# Mutating a minibinder against the chemotaxis-related protein WspB

The target was the chemotaxis-related protein WspB from Burkholderiaceae.

Target sequence: MLFLVFELDGERYALDAREIVRVLPLQPVRAFAGTPPFIAGVIDHEGAPVPVVDMAQLALGRPAHRLMSTRLVLVNDRADPRASQPRRLALLLECATRTQSFAPGDFAEGGIATPEARWLGPVARDALGFVQWVKVDQLLDARVRALLFPDPPSWQGGEDGNAHPTPMGRAS

Starting minibinder: NKKEALPDSEDFKAFIQYLENNGYTEFAEEFKKVAGNKDAFIKLFDKLLSSLSDEDDEERLYFLLMKADFEIFFQQ

Every structure and binding outcome described here was computed, and none was measured.

## The binder's fourth helix

The first mutant, Lys67Trp, greatly diminished predicted binding relative to the starting design. Lys67, on the binder's helix 4, had placed a positive charge beside the target's Arg22. Tryptophan removed that clash of charges, yet the complex could no longer be modelled reliably, perhaps because the indole was too bulky for the site.

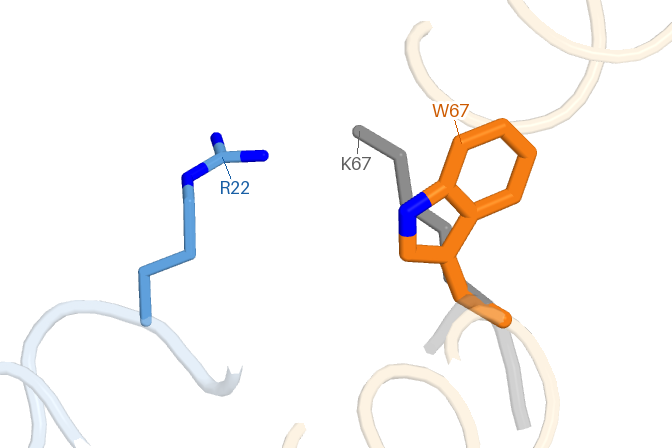
Lys67Trp overlaid on the earlier pose near target Arg22, with the old side chain gray, the new one orange and target residues blue. In every panel, a dashed line is a polar contact in that particular model; the text goes by what most predictions agree on, which may be fewer bonds.

For Gln75Pro, predicted binding strength shrank. Gln75, near the end of the same helix, had only grazed the target's Pro25, but the mutant's placement became uncertain. Proline lacks a backbone NH and may have disturbed the last helical turn.

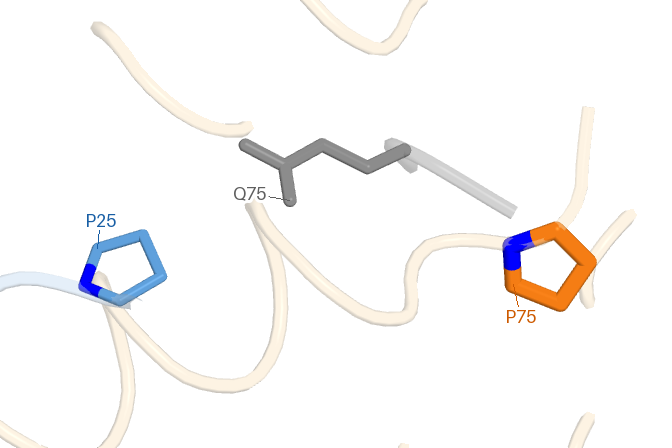
Gln75Pro overlaid on the earlier pose near target Pro25.

Binding was next evaluated for Asp57Gln, which helped in the prediction and became the current lead. Asp57, earlier in helix 4, had brushed the target's Leu2 and Arg18. Glutamine kept only the light touch on Arg18, and the binder's Ile72 lost contact with the target's Met68. These contacts did not explain the gain.

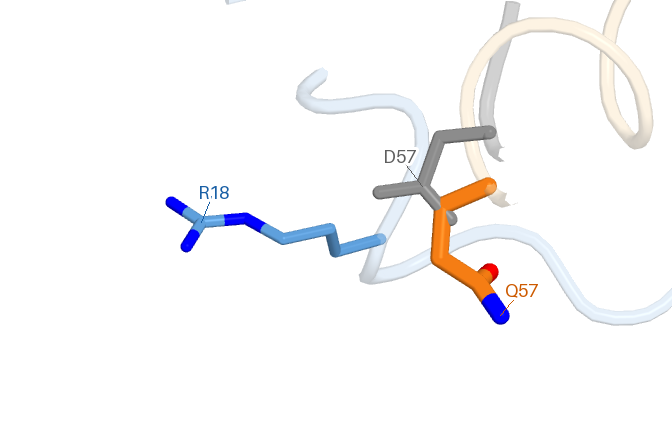
Asp57Gln beside target Arg18.

## Contacts with the target's Pro25, Leu2 and Arg71

Ile72Gly, made on this new lead, sharply diminished predicted binding. Ile72 had rested against Pro25, in a target loop, and with glycine no dependable arrangement emerged. Glycine offers no side chain to cover the proline ring and also destabilizes helices, so either effect could have contributed.

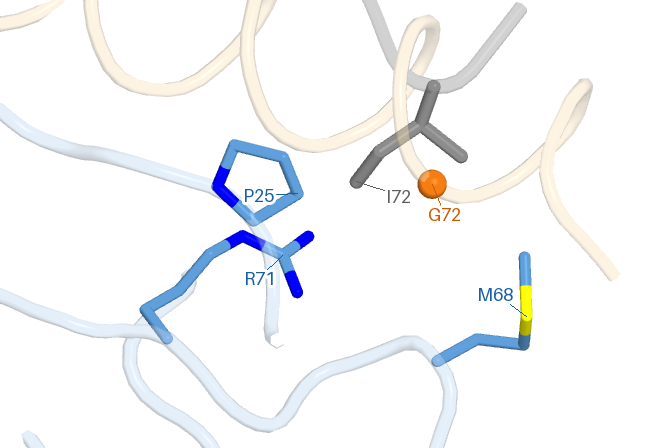
Ile72Gly with target Pro25, Met68 and Arg71.

With Glu58Ser, the computed strength of binding fell. Glu58, on helix 4, had lain against Leu2 in a target strand, whereas serine hardly reached it. The two methylene groups of glutamate probably supplied a nonpolar surface that the shorter residue could not.

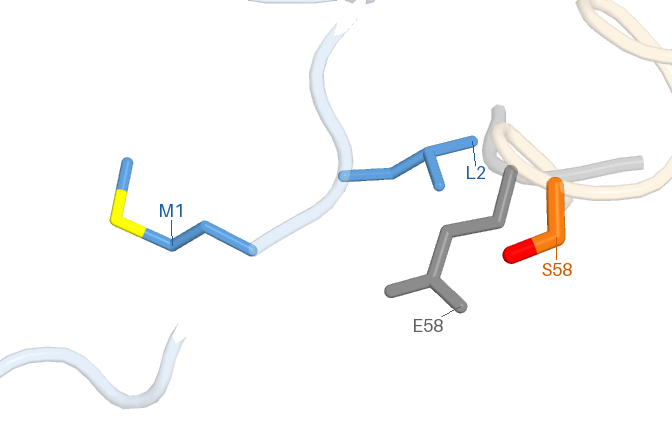
Glu58Ser with target Met1 and Leu2.

Ile72Tyr hurt modelled binding badly. The isoleucine's contact with the target's Pro25 gave way to an unresolved binding mode. Taken with the glycine mutant, this suggested a need for a medium-sized aliphatic side chain, which a large aromatic ring could not replace.

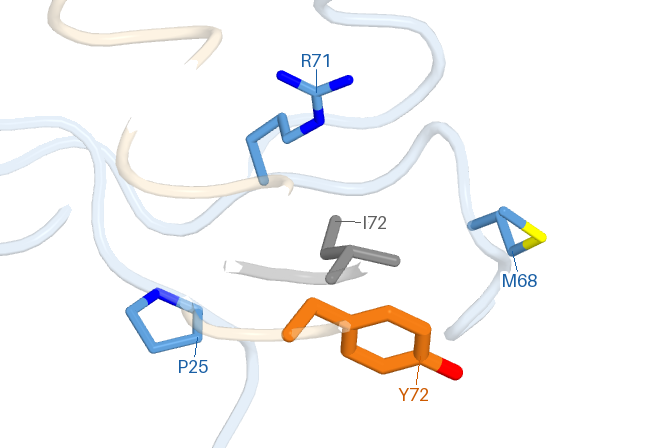
Ile72Tyr with target Pro25, Met68 and Arg71.

Glu58Ala was examined next, and predicted binding was diminished by it. Where glutamate had covered the target's Leu2, alanine left the binder without a well-defined position. Since alanine favors helices, the loss it shared with serine more likely reflected the missing glutamate side chain than a weakened helix.

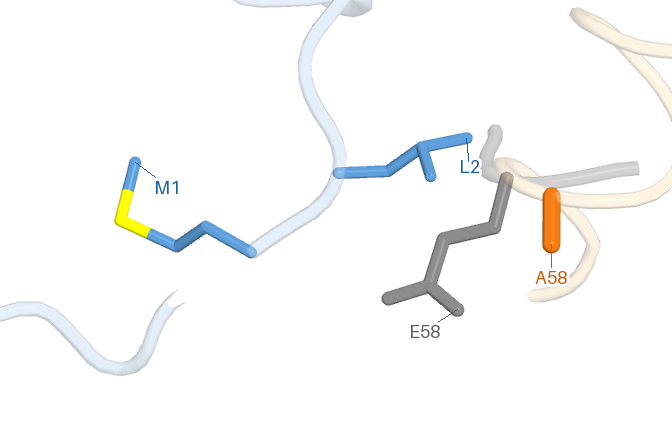
Glu58Ala with target Met1 and Leu2.

For Glu71Trp, the expected strength of binding dropped. The binder's Glu71, on helix 4, had leaned on the target's Pro25, and tryptophan did too. Elsewhere, the binder's Gln57 settled against the target's Arg18, while its Leu61 came away from the target's Leu4. The larger ring may have shifted the helix, and contact with Pro25 alone was apparently insufficient.

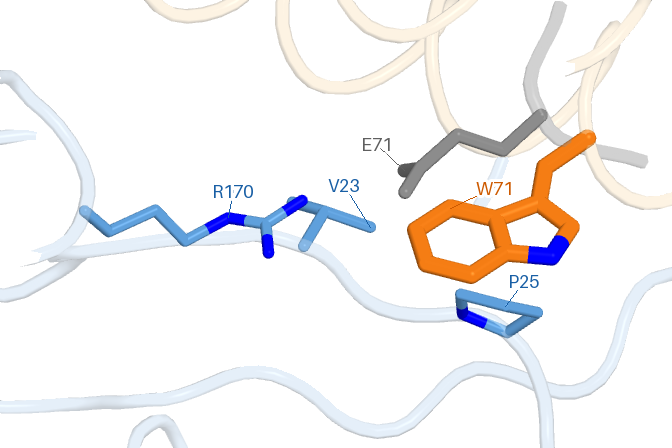
Glu71Trp with target Val23, Pro25 and Arg170.

Asp69Gln did heavy damage to predicted binding. Asp69, on helix 4, had formed a salt bridge with Arg71 in a target strand, and the glutamine mutant could not be placed with confidence. A neutral amide can hydrogen-bond to arginine but cannot balance its charge, so the ion pair was probably an anchor.

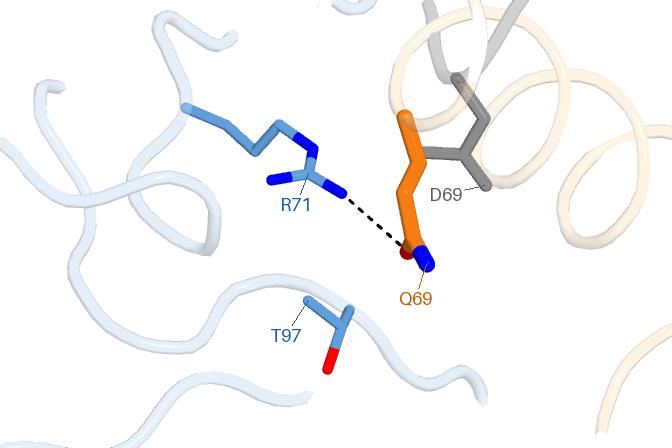
Asp69Gln with target Arg71 and Thr97.

Glu71Ser diminished computed binding severely. Glutamate had reached the target's Pro25, but serine yielded no trustworthy model of the complex. With both a larger and a smaller neutral residue faring worse, glutamate's combination of length and negative charge seemed to matter.

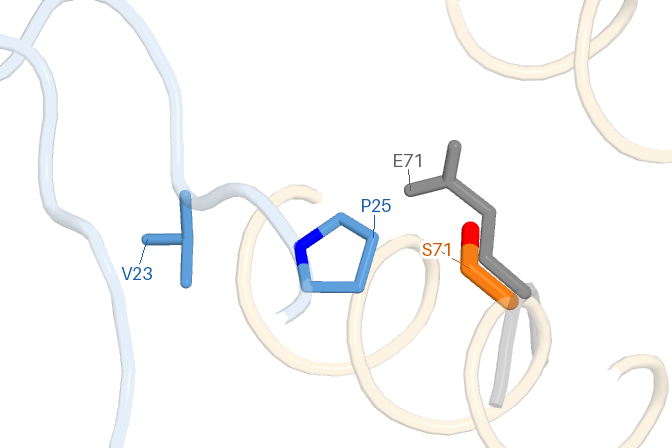
Glu71Ser with target Val23 and Pro25.

## The Arg22 region, Leu2 and the binder's periphery

For Asp39Lys, predicted binding strength persisted about unchanged, and the lead was kept. Neither residue at this helix 3 position held a lasting contact with the target, which probably explained why the charge could be reversed.

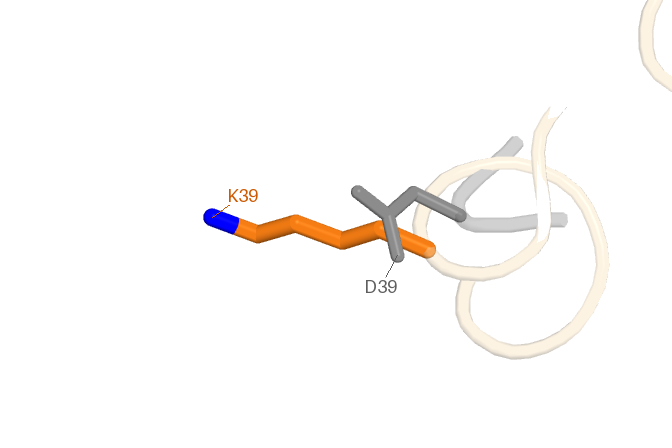
Asp39Lys, with no target residue close enough to draw.

Lys67Gln helped predicted binding greatly and joined Asp57Gln in the current lead. Lysine had set its positive charge near the target's Arg22, whereas glutamine lay against that arginine and hydrogen-bonded to it. The binder's Glu71 also gained a salt bridge to Arg22, and its Ala68 met the target's Leu24. Two contacts disappeared: the hydrogen bond from the binder's Arg60 to the target's Val21 backbone, and the packing of the binder's Leu61 against the target's Leu4.

Tryptophan had also removed the charge at position 67, so neutrality alone could not account for the gain. A slim, polar partner for the arginine appeared to be the important feature.

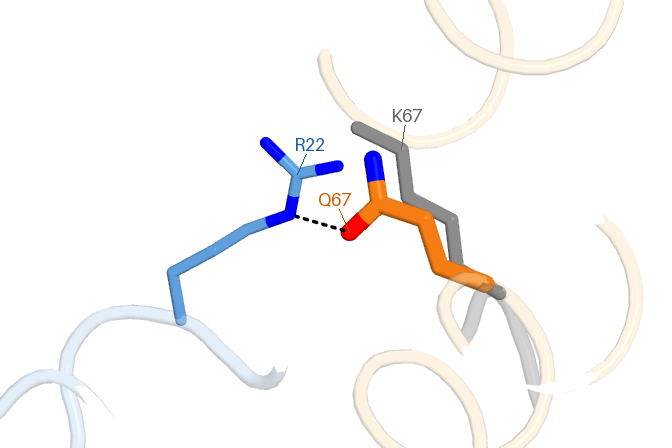
Lys67Gln beside target Arg22.

Ala14Glu was examined on that background, and modelled binding was essentially unaffected, so it was not retained. On the binder's helix 1, neither alanine nor glutamate engaged the target consistently.

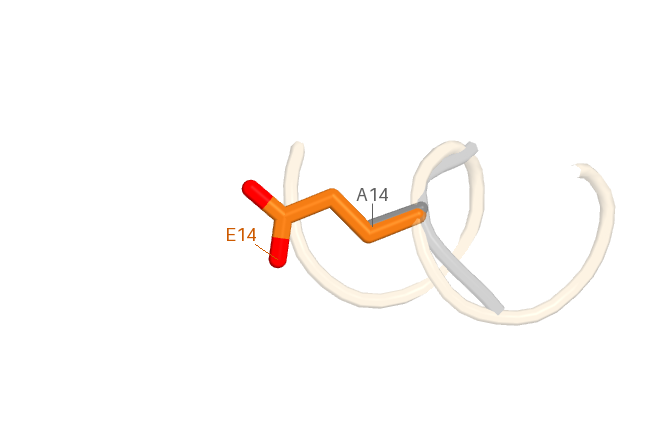
Ala14Glu, with no target residue close enough to draw.

For Glu71Leu, predicted binding strength shrank steeply. Leucine preserved the contact with the target's Pro25 but could not form the salt bridge to Arg22. The binder's Asp46 paired with Arg22 instead, its Leu64 moved against that arginine and its Leu61 regained the target's Leu4, while its Ala68 lost the target's Leu24.

The new contacts did not make up the difference. The lost salt bridge was a likely cause, though not the whole story of this position, since glutamate had outperformed tryptophan and serine before that bridge appeared.

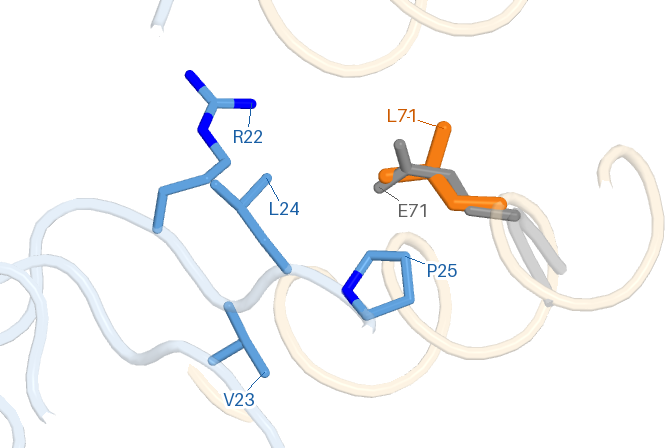
Glu71Leu with target Arg22, Val23, Leu24 and Pro25.

Met66Arg neither helped nor hurt predicted binding appreciably and was set aside. Although it sat on helix 4 among interface residues, position 66 made no persistent target contact as either methionine or arginine.

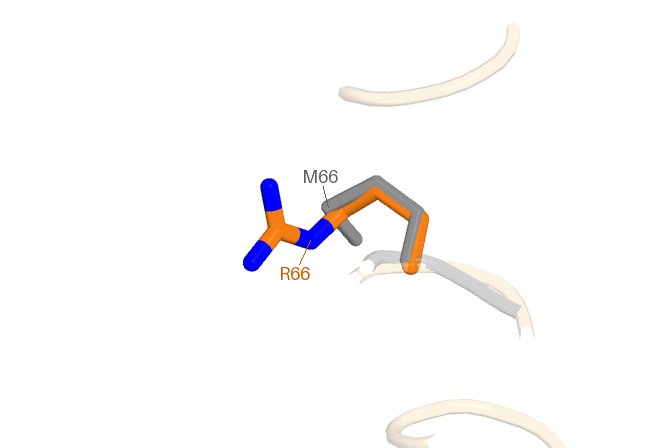
Met66Arg, with no target residue close enough to draw.

Glu58Lys strongly diminished predicted binding. Glutamate had still been lying against the target's Leu2, and lysine left the docking uncertain. Lysine has methylene groups to spare, so reach alone did not explain the preference for glutamate. Charge probably mattered as well, although the contacts revealed no charged partner.

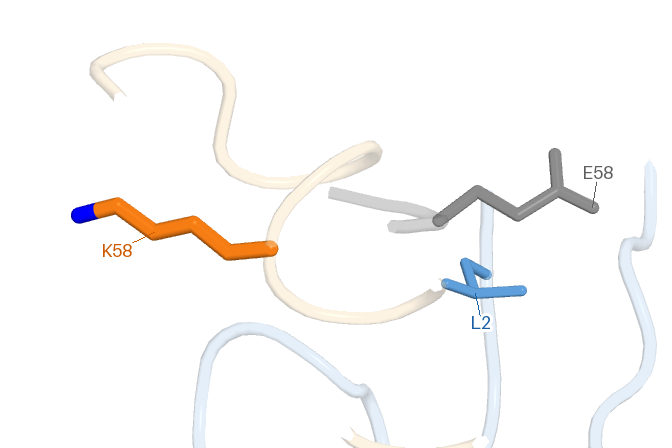
Glu58Lys overlaid on the earlier pose near target Leu2.

## The assembled interface

The best design carried Asp57Gln + Lys67Gln. It was predicted to bind far better than the starting minibinder, with a confidently modelled interface.

Final sequence: NKKEALPDSEDFKAFIQYLENNGYTEFAEEFKKVAGNKDAFIKLFDKLLSSLSDEDQEERLYFLLMQADFEIFFQQ

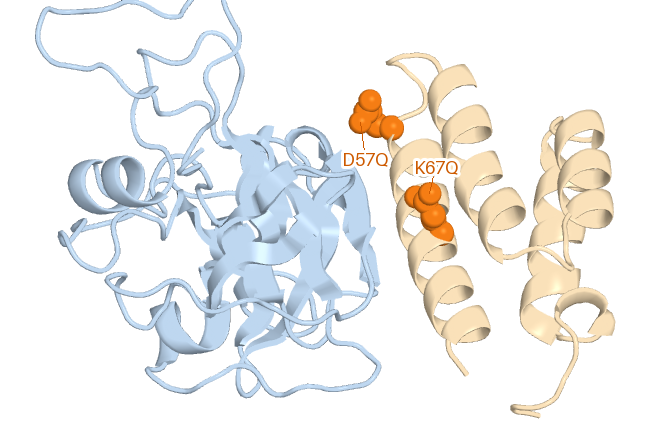
The final complex, with the target pale blue, the binder pale orange and the side chains at mutated positions 57 and 67 as orange spheres.

The predictions favored a helix laying nonpolar side chains across the target's strands and adjoining loop. The binder's Leu61 covered Leu2 and Thr99, its Leu65 covered Leu4 and Val23, and its Ala68 met Val23 and Leu24, while its Arg60 hydrogen-bonded to the target's Ile20 backbone. None of these four positions was mutated, so their importance was inferred from structure alone, as was a possible liability: the binder's Asp46 lay near the target's Glu46.

Among the tested positions, the models favored isoleucine at 72 against the target's Pro25, glutamate at 58 against Leu2, and glutamine over aspartate at 57. The target's arginines were best served by acidic or polar partners: Asp69 for Arg71, and Gln67 with Glu71 for Arg22, the glutamate also covering Pro25.

The changes to avoid, by these predictions, were lysine or tryptophan at 67, loss of the acids at 58, 69 or 71, glycine or tyrosine at 72, and proline at 75. Binder positions 14, 39 and 66 each tolerated the one substitution tried, without a predicted benefit.